The target is COP9 signalosome complex subunit 3 (csn3) from Dictyostelium discoideum.

Target sequence: AFKKYKKAIEAFKFVITAPASALSAITVEAYKKYLIVYLIQFGSVQHFPKCTPAVVQRNIKSHCKPYTEFVQSFSNGNINDIMNKASSGAEFFQKDSNWGLVKLSIKSTYRRNIKKLTQTFMTLSINDIAEKVSLPKAKAEQFVLKMIEEGEIFATINQKDGMVTFDECFE

Starting antibody Fv, with its heavy (HC) and light (LC) chains each numbered sequentially: VH: EVQLVQSGAEVKKPGESLKISCKGSGYSFTSYWLGWVRQMPGKGLDWIGIIYPGDSDTRYSPSFQGQVTMSVDKSITTAYLQWNSLKASDTAMYYCARHEYDFWSGFDYWGQGTLVTVSS VL: DIQMTQSPSSLSASVGDRVTITCRASQGISSWLAWYQQKPEKAPKSLIYAASSLQSGVPSRFSGSGSGTDFTLTISSLQPEDFATYYCQQYDSYPYTFGQGTKLEIK

Predicted structure:
């Protein structure tokens, strides 16, 4: 469900928007994490916080190209394009120690896609869910179980046949 | 570069305990599943199980459930496979292997193997 | 448990030959199948994942195809270094399971 990334986002914004006459390494690192964490939290892309200094805006893109290309891939929602951009940038993300965050943004996309299914269907099997979101059956089951446990979706799994019944409770 | 370096060969007697290790480097250890695979002499590959170092989520093959214990120490990026009481039938080569969870690529990097010999 | 059956169990071929190894799953596994190569006294090496995707650093003469229950590994022009045992493995459902192996010998 809802990871508490809002405080982290505000901290990164503070660093990125600080008055500056030149681009610093600290600002570059904050921007890299900002892009990914914003994507995890909101599912959408915000390239620059409000009041980002002009010198930062002019100079930061050349230091962050794999990151901006990766987050841009979310604009049309195609999971295959997202996975391709993650793979092509993987070396850079690993060198920056940000690969875990990138992978978490991909996991958050699967969770959003599964949640969309709960809004469209009354019931689906784990096999159906796995097929619709392009996951192995074992992994789809893990996602569904974790999402129920965390209260992200409201559903009942019949363990004998793998049918998932989606419920919405307003109580 | 991704590396999985396993502990050295072991010669043991039935009834003894054993803990073998697999040290991962060159990647985010807590962001990938790590699996154990057995190969008995002259035989094929048997899946023992997988463990997720990030939260220690563990899945065993039914054939190995209760026979071995998988664990991790995140602080030194090391996974372990442990027996409380070895049997002669545990004689085999044991591999650790990384499983790429988010790209569903199966076991993409393998350790060099640890030969375990159990004889009286 | 999903059984993986490889065919043939062993095979002899000449350098330059096109070689095909098949793998059959007892239940549908979509495309969640990998192929591994193992040379004597060595750890397995990943060749193909997701039925048809070539692992980084693997020569283009290797290819995979199939979906559902029937899968194929093809070596388009056999090289001397391709002498090995080949395993398929499903990772659709727990427990993960391997085929029994196909030993490829070079004439």
């Amino acid at each position: 469900a809802f990871k508490k990334y809002k405080k982290a986002i505000e901290a990164f914004k503070f660093v990125i928007t600080a008055p500056a006459s030149a681009l610093s390494a600290i600002t570059v690192e904050a921007y890299k994490k900002y892009l990914i964490v914003y994507l995890i939290q909101f599912g959408s892309v915000q390239h620059f916080p409000k009041c980002t200094p002009a010198v930062v805006q002019r100079n930061i893109k050349s230091h962050c190209k794999p990151y901006t290309e990766f987050v841009q891939s979310f604009s049309n929602g195609n999971i295959n394009d997202i996975m391709n951009k993650a793979s092509s940038g993987a070396e850079f993300f690993q060198k920056d120690s940000n690969w875990g965050l990138v992978k978490l943004s991909i996991k958050s996309t699967y969770r959003r896609n599964i949640k969309k299914l709960t809004q469209t269907f009354m019931t689906l099997s784990i096999n159906d869910i796995a097929e619709k979101v392009s996951l192995p059956k074992a992994k789809a089951e893990q996602f569904v179980l974790k999402m129920i446990e965390e209260g992200e979706i409201f559903a009942t799994i019949n363990q004998k046949d793998g049918m998932v019944t989606f419920d919405e409770c307003f109580e | 570069e991704v590396q999985l370096v396993q502990s050295g060969a072991e010669v043991k007697k039935p009834g003894e305990s054993l803990k073998i290790s697999c040290k991962g480097s060159g990647y985010s250890f807590t962001s990938y599943w790590l699996g154990w695979v057995r190969q008995m002499p002259g035989k094929g590959l048997d899946w023992i199980g997988i463990i997720y170092p990030g939260d220690s989520d563990t899945r065993y093959s039914p054939s190995f459930q209760g026979q071995v214990t998988m664990s991790v120490d995140k602080s030194i990026t090391t996974a372990y496979l442990q027996w409380n009481s070895l049997k002669a039938s545990d004689t085999a080569m044991y591999y650790c292997a990384r499983h790429e969870y988010d790209f569903w690529s199966g076991f993409d990097y393998w350790g060099q193997g640890t030969l375990v010999t159990v004889s009286s | 448990d999903i059984q993986m059956t490889q065919s043939p169990s062993s095979l002899s071929a000449s350098v330059g030959d096109r070689v095909t190894i098949t793998c059959r799953a007892s239940q549908g596994i979509s495309s969640w199948l990998a192929w591994y190569q193992q040379k004597p006294e060595k750890a397995p090496k990943s060749l193909i994942y997701a039925a048809s995707s070539l692992q980084s650093g693997v020569p283009s003469r290797f290819s995979g195809s199939g979906s559902g229950t029937d899968f194929t590994l093809t070596i388009s022009s056999l090289q001397p270094e391709d002498f090995a045992t080949y395993y398929c493995q499903q990772y659709d459902s727990y427990p993960y399971t391997f085929g029994q192996g196909t030993k490829l010998e070079i004439k």

All structures here are models, and every effect on binding is a prediction that no experiment has checked.

The first variant, HC D102F, is probably a poorer predicted binder than the starting design, which remains the template for further mutations. HC D102, in CDR-H3, lies against target K103 and forms a salt bridge with it. Phenylalanine cannot supply that charge pairing, but the variant has no reliable modeled placement, so what the ring does instead is unclear.

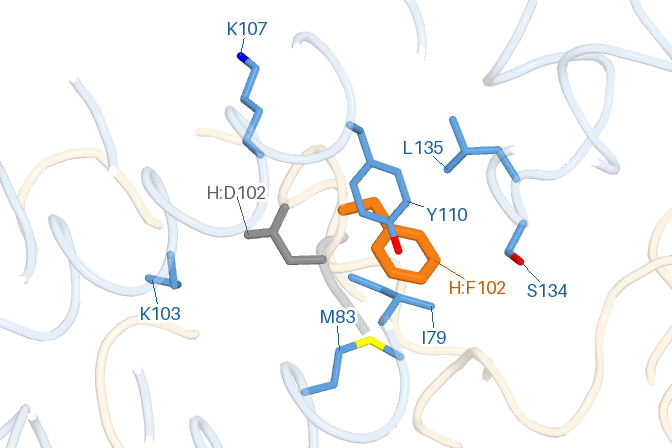
HC D102F, with the old side chain in gray, the new one in orange, and target residues including M83, K103 and Y110 in blue. These views use one predicted model apiece and draw its polar contacts as dashes; only those that persist from model to model count as bonds in the text.

Pairing HC D102F with HC F103D leaves predicted binding about the same, and the template is kept. The two mutations swap neighboring side chains, and the antibody shifts. HC F103 had covered target M83, A86, W99 and I106, whereas the aspartate only grazes target K139. The ring at HC 102 now meets target I106, K107, K139 and F143. This new packing may offset the loss of the old, and of the salt bridges from HC E100 and HC D102 to target K103.

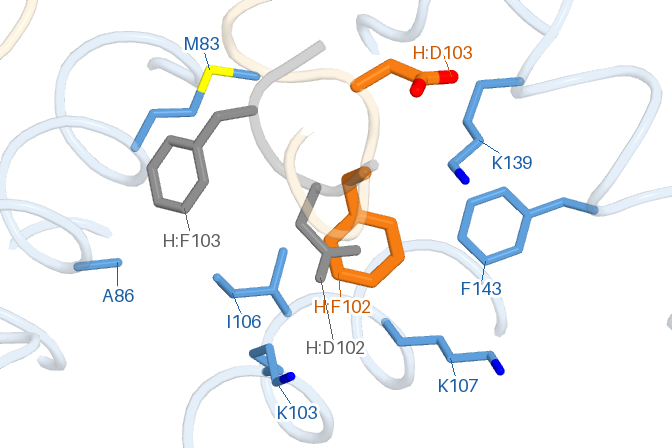
HC D102F and HC F103D among target residues including M83, K103, I106, K139 and F143.

HC S31D with LC W32Y probably makes a poorer predicted binder, so neither is adopted. In the template, the backbone of HC S31 in CDR-H1 hydrogen bonds to target K103, while LC W32 in CDR-L1 rests on the target's S134, L135 and P136 loop. The variant cannot be placed with confidence, so its contacts offer no explanation.

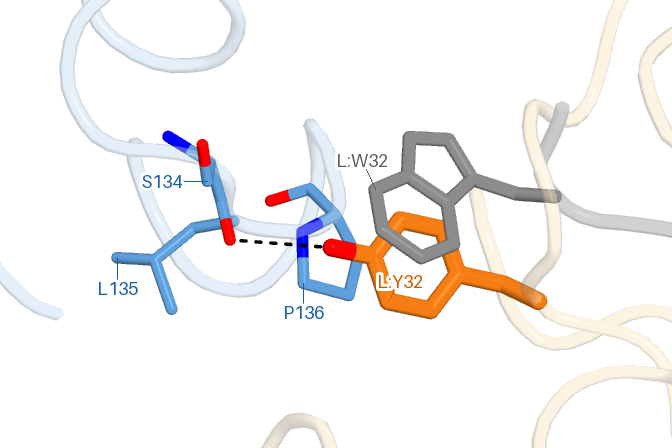
LC W32Y beside target S134, L135 and P136.

On its own, HC S31D is also probably a poorer predicted binder and is set aside. An aspartate near target K103 might seem a natural match, yet no dependable arrangement emerges to show such a pairing. The likely setback in the previous variant therefore need not have come from the light chain.

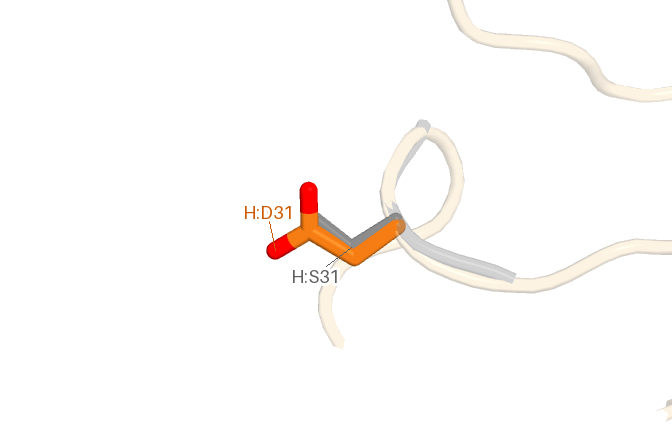
HC S31D, with the old binder laid onto the new pose and no target residue near enough to draw.

The CDR-H3 combination HC Y101F, HC F103D and HC W104Y is a comparable predicted binder and does not replace the template. The ring at HC 101 moves from target K107 and K139 to K103, I106 and K107. HC D103 gives up the hydrophobic patch around target M83 for a salt bridge to K139. HC 104 leaves target Y110, L135, P136 and K139, and as tyrosine it touches M83 and hydrogen bonds to N80. Other rings thus take over part of the surface that HC F103 covered, which may explain the even result.

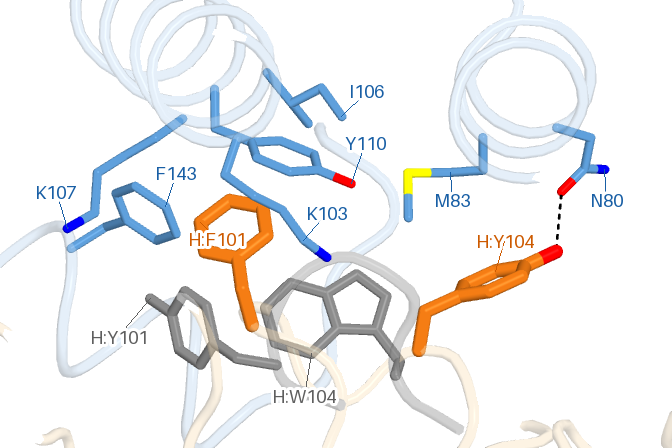
HC W104Y and HC Y101F with target residues including N80, M83, K103, I106 and K107.

Together, HC Y101E, HC W104Y and LC D92N give a far better predicted binder, which becomes the template. At HC 101, packing against target K107 and K139 gives way to a salt bridge with K139. HC Y104 keeps the tryptophan's partners, target Y110, L135, P136 and K139, using a smaller ring. In CDR-L3, LC N92 loses the packing and salt bridge with target K137 but retains the hydrogen bonds to the backbone of K137 and A138, which need no charge.

The antibody also shifts, bringing LC Y91 onto target P136 while breaking the HC Y32 hydrogen bond to target W99 and the HC E100 salt bridge to target K103. Because the three mutations arrive together, none can claim the gain alone.

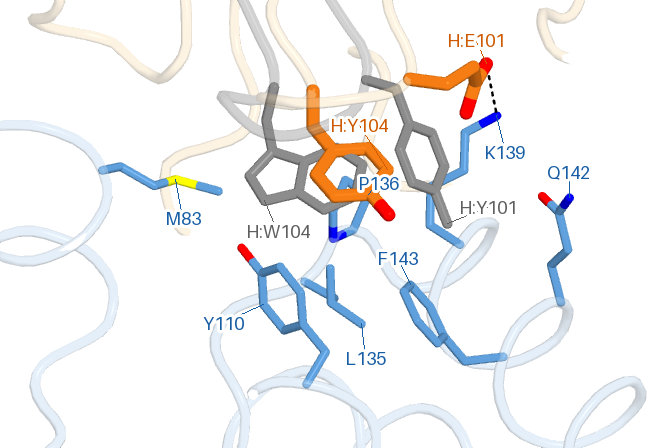
HC W104Y and HC Y101E with target residues including Y110, L135, P136 and K139.

Adding HC F103D and HC G106A to this template yields a far poorer predicted binder, and both are dropped. HC F103 sits on target M83, A86 and W99, a nonpolar surface ill suited to a carboxylate. HC G106 has no stable contact, though a methyl group there could alter the shape of CDR-H3. Either might matter, and the modeled complex is too uncertain to show what happens.

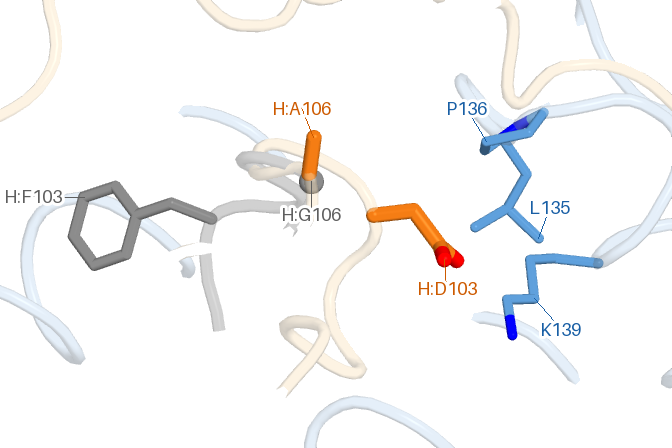
HC F103D and HC G106A near target L135, P136 and K139, with the old binder laid onto the new pose.

The variant carrying HC R59Y and HC F103D is a poorer predicted binder, so the template stands. In CDR-H2, HC R59 has no steady partner, while the tyrosine lies against target Q142 and hydrogen bonds to it. HC D103 leaves the target's M83 patch for P136 and a salt bridge with K139. As the antibody moves, the salt bridges from HC E101 to target K139 and from HC D102 to target K103 disappear. The new contacts apparently fail to repay these losses.

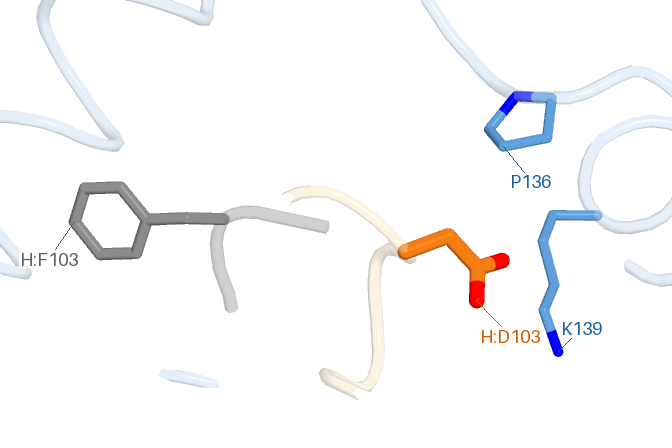
HC F103D by target P136 and K139, with the old binder superimposed on the new pose.

HC E101F with LC W32Y produces a poorer predicted binder and is not carried forward. HC 101 trades its salt bridge to target K139 for packing on M83, W99 and K103. LC Y32 stays on target L135 and P136 and keeps the hydrogen bond to the L135 backbone, but exchanges packing on S134 for a bond to its backbone. Both look reasonable locally. The cost may lie in the accompanying shift, which removes the packing of HC D102 on target K103, HC F103 on target W99 and HC Y104 on target Y110.

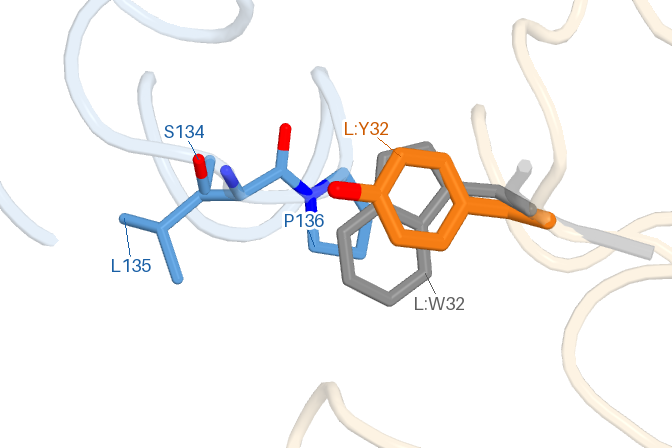
LC W32Y at the target loop formed by S134, L135 and P136.

With HC S31D, HC D102F and LC W32Y, predicted binding is essentially unchanged, and so is the template. HC 31, which has no lasting contact as serine here, takes over the salt bridge to target K103 that HC 102 surrenders. HC F102 settles against target A86, W99, K103 and I106, and LC Y32 behaves as in the previous variant. Against these gains, HC Y104 loses target Y110 and LC Y91 loses target P136, so the changes appear to cancel.

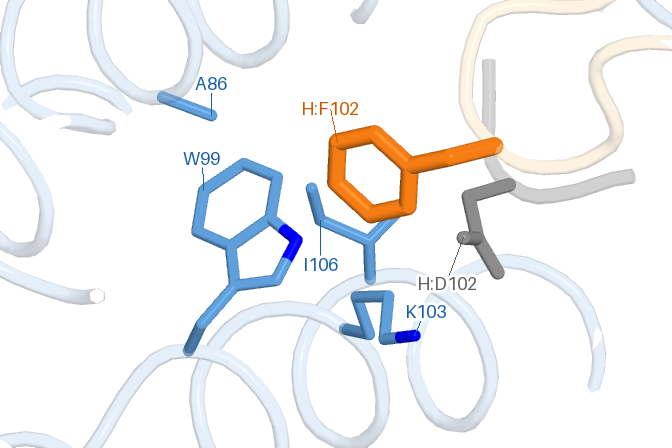
HC D102F with target A86, W99, K103 and I106.

HC H99L combined with HC E101F is a better predicted binder and becomes the template. HC H99, in CDR-H3, only brushes target K139, and the leucine has no consistent contact. HC F101 gives up the salt bridge to target K139 and lies on M83, W99, K103 and I106, a largely nonpolar surface that suits a ring. The antibody resettles, gaining hydrogen bonds from HC S28 and HC Y32 to target Q94, while HC D102 switches from target K103 to K139.

HC E101F has now accompanied both a loss and a gain on the same template, so its partner mutation matters. The leucine may help shape the loop, or keeping LC W32 may be what counts.

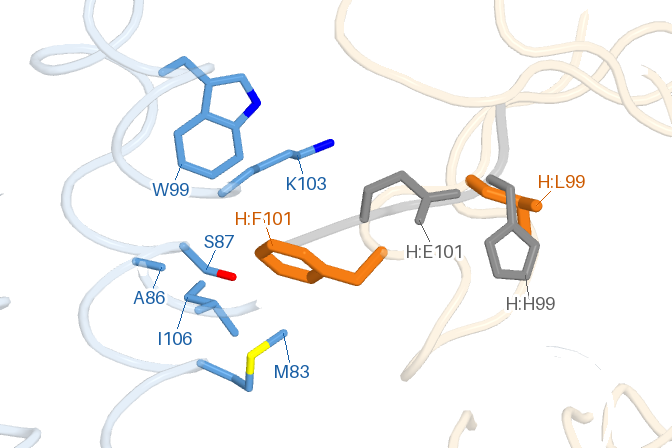
HC E101F and HC H99L with target residues including M83, W99, K103 and I106, the old binder laid onto the new pose.

Introducing HC F103E and HC Y109I makes a far poorer predicted binder, and neither is kept. In this template, HC F103 is surrounded by target M83, I106, K107, Y110, L135 and K139. Glutamate holds on to none of them, despite the lysines. HC 109, at the end of CDR-H3, has no steady contact before or after, although an indirect effect is possible. Losing the ring's packing is a plausible cause, along with a shift that breaks hydrogen bonds to target Q94, W99 and K103.

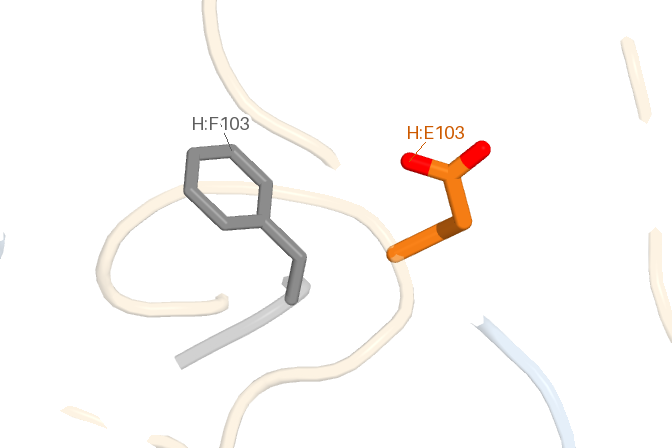
HC F103E, with the old binder superimposed on the new pose and no target residue within drawing range.

HC S31D together with HC D102F gives a better predicted binder, and both enter the template. HC D31 replaces a backbone hydrogen bond to target K103 with a salt bridge, and rests against W99 and K103. HC 102 loses its salt bridge to target K139, but its ring nestles among M83, K103, I106, K107, Y110 and F143. The interface rearranges, with HC F101 moving from target M83 to K139 and HC Y52 hydrogen bonding to target K103.

Each mutation alone was probably unfavorable in the starting design. Here they seem to divide the work, one pairing with a charge and the other covering nonpolar surface, though the altered template may also contribute.

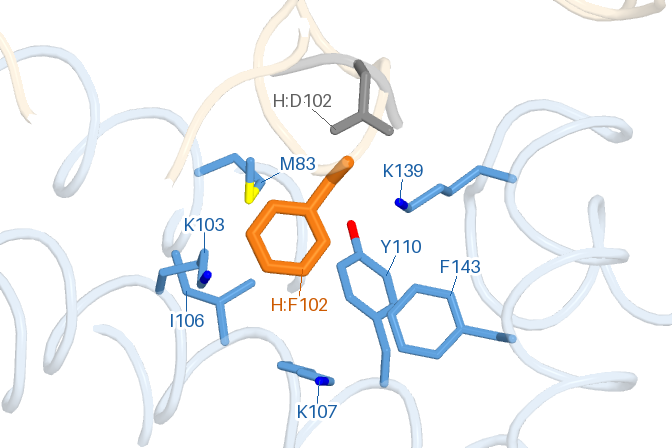
HC D102F amid target M83, K103, I106, K107, Y110, K139 and F143.

The single mutation LC W32H results in a far poorer predicted binder and is discarded. The tryptophan spans target S134, L135 and P136 and hydrogen bonds to the L135 backbone. Histidine is smaller and more polar, so it may cover this loop inadequately, although there is no trustworthy model of its contacts.

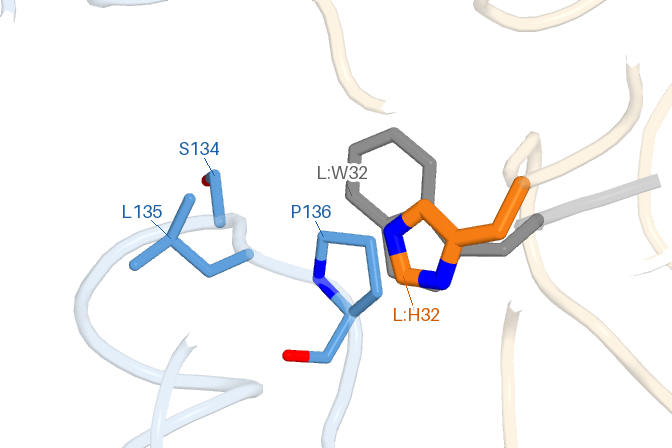
LC W32H next to target S134, L135 and P136.

The best design overall carries HC S31D, HC H99L, HC Y101F (by way of glutamate), HC D102F, HC W104Y and LC D92N. It is a far better predicted binder than the starting design, and its interface is modeled with confidence.

Final sequence: VH: EVQLVQSGAEVKKPGESLKISCKGSGYSFTDYWLGWVRQMPGKGLDWIGIIYPGDSDTRYSPSFQGQVTMSVDKSITTAYLQWNSLKASDTAMYYCARLEFFFYSGFDYWGQGTLVTVSS VL: DIQMTQSPSSLSASVGDRVTITCRASQGISSWLAWYQQKPEKAPKSLIYAASSLQSGVPSRFSGSGSGTDFTLTISSLQPEDFATYYCQQYNSYPYTFGQGTKLEIK

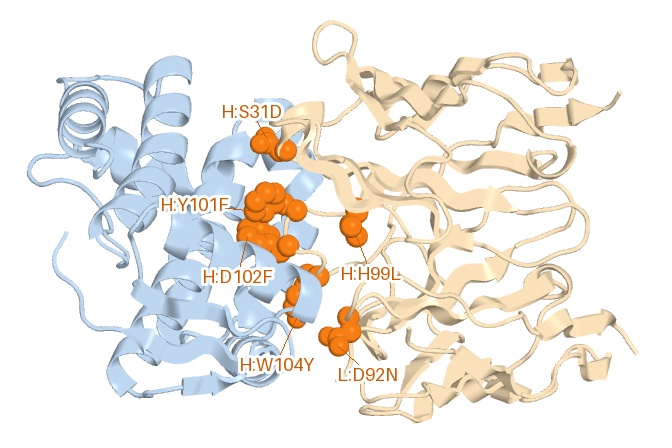
The whole final complex, with the target in pale blue, the binder in pale orange and the side chains that differ from the start as orange spheres.

Against this target, the predictions favor an aromatic CDR-H3. HC F102 covers the helical surface around target M83, I106, Y110 and F143. HC F101 lies along target K103 and K139, whose long hydrocarbon stems can support a ring. HC F103 meets target P136, A138 and K139, and HC Y104 touches target M83 while hydrogen bonding to N80.

Around that core they favor polar partners: an acid at HC 31 and a tyrosine at HC 52 for target K103, and a tyrosine at HC 32 for target Q94 and W99. The light chain holds the target stretch from S134 to A138 through the broad ring of LC W32, the tyrosines at LC 91 and LC 94, and the backbone hydrogen bonds of LC 92, where neutral asparagine serves.

The predictions argue against shrinking LC W32, especially to histidine, and against an acid at HC 103, which at best breaks even when other rings take over its packing. Although the site is rich in lysines, a new salt bridge does not reliably improve predicted binding, and acids look most useful where the nonpolar surface stays covered. Because CDR-H3 readily changes partners, each mutation needs judging in the template that will carry it.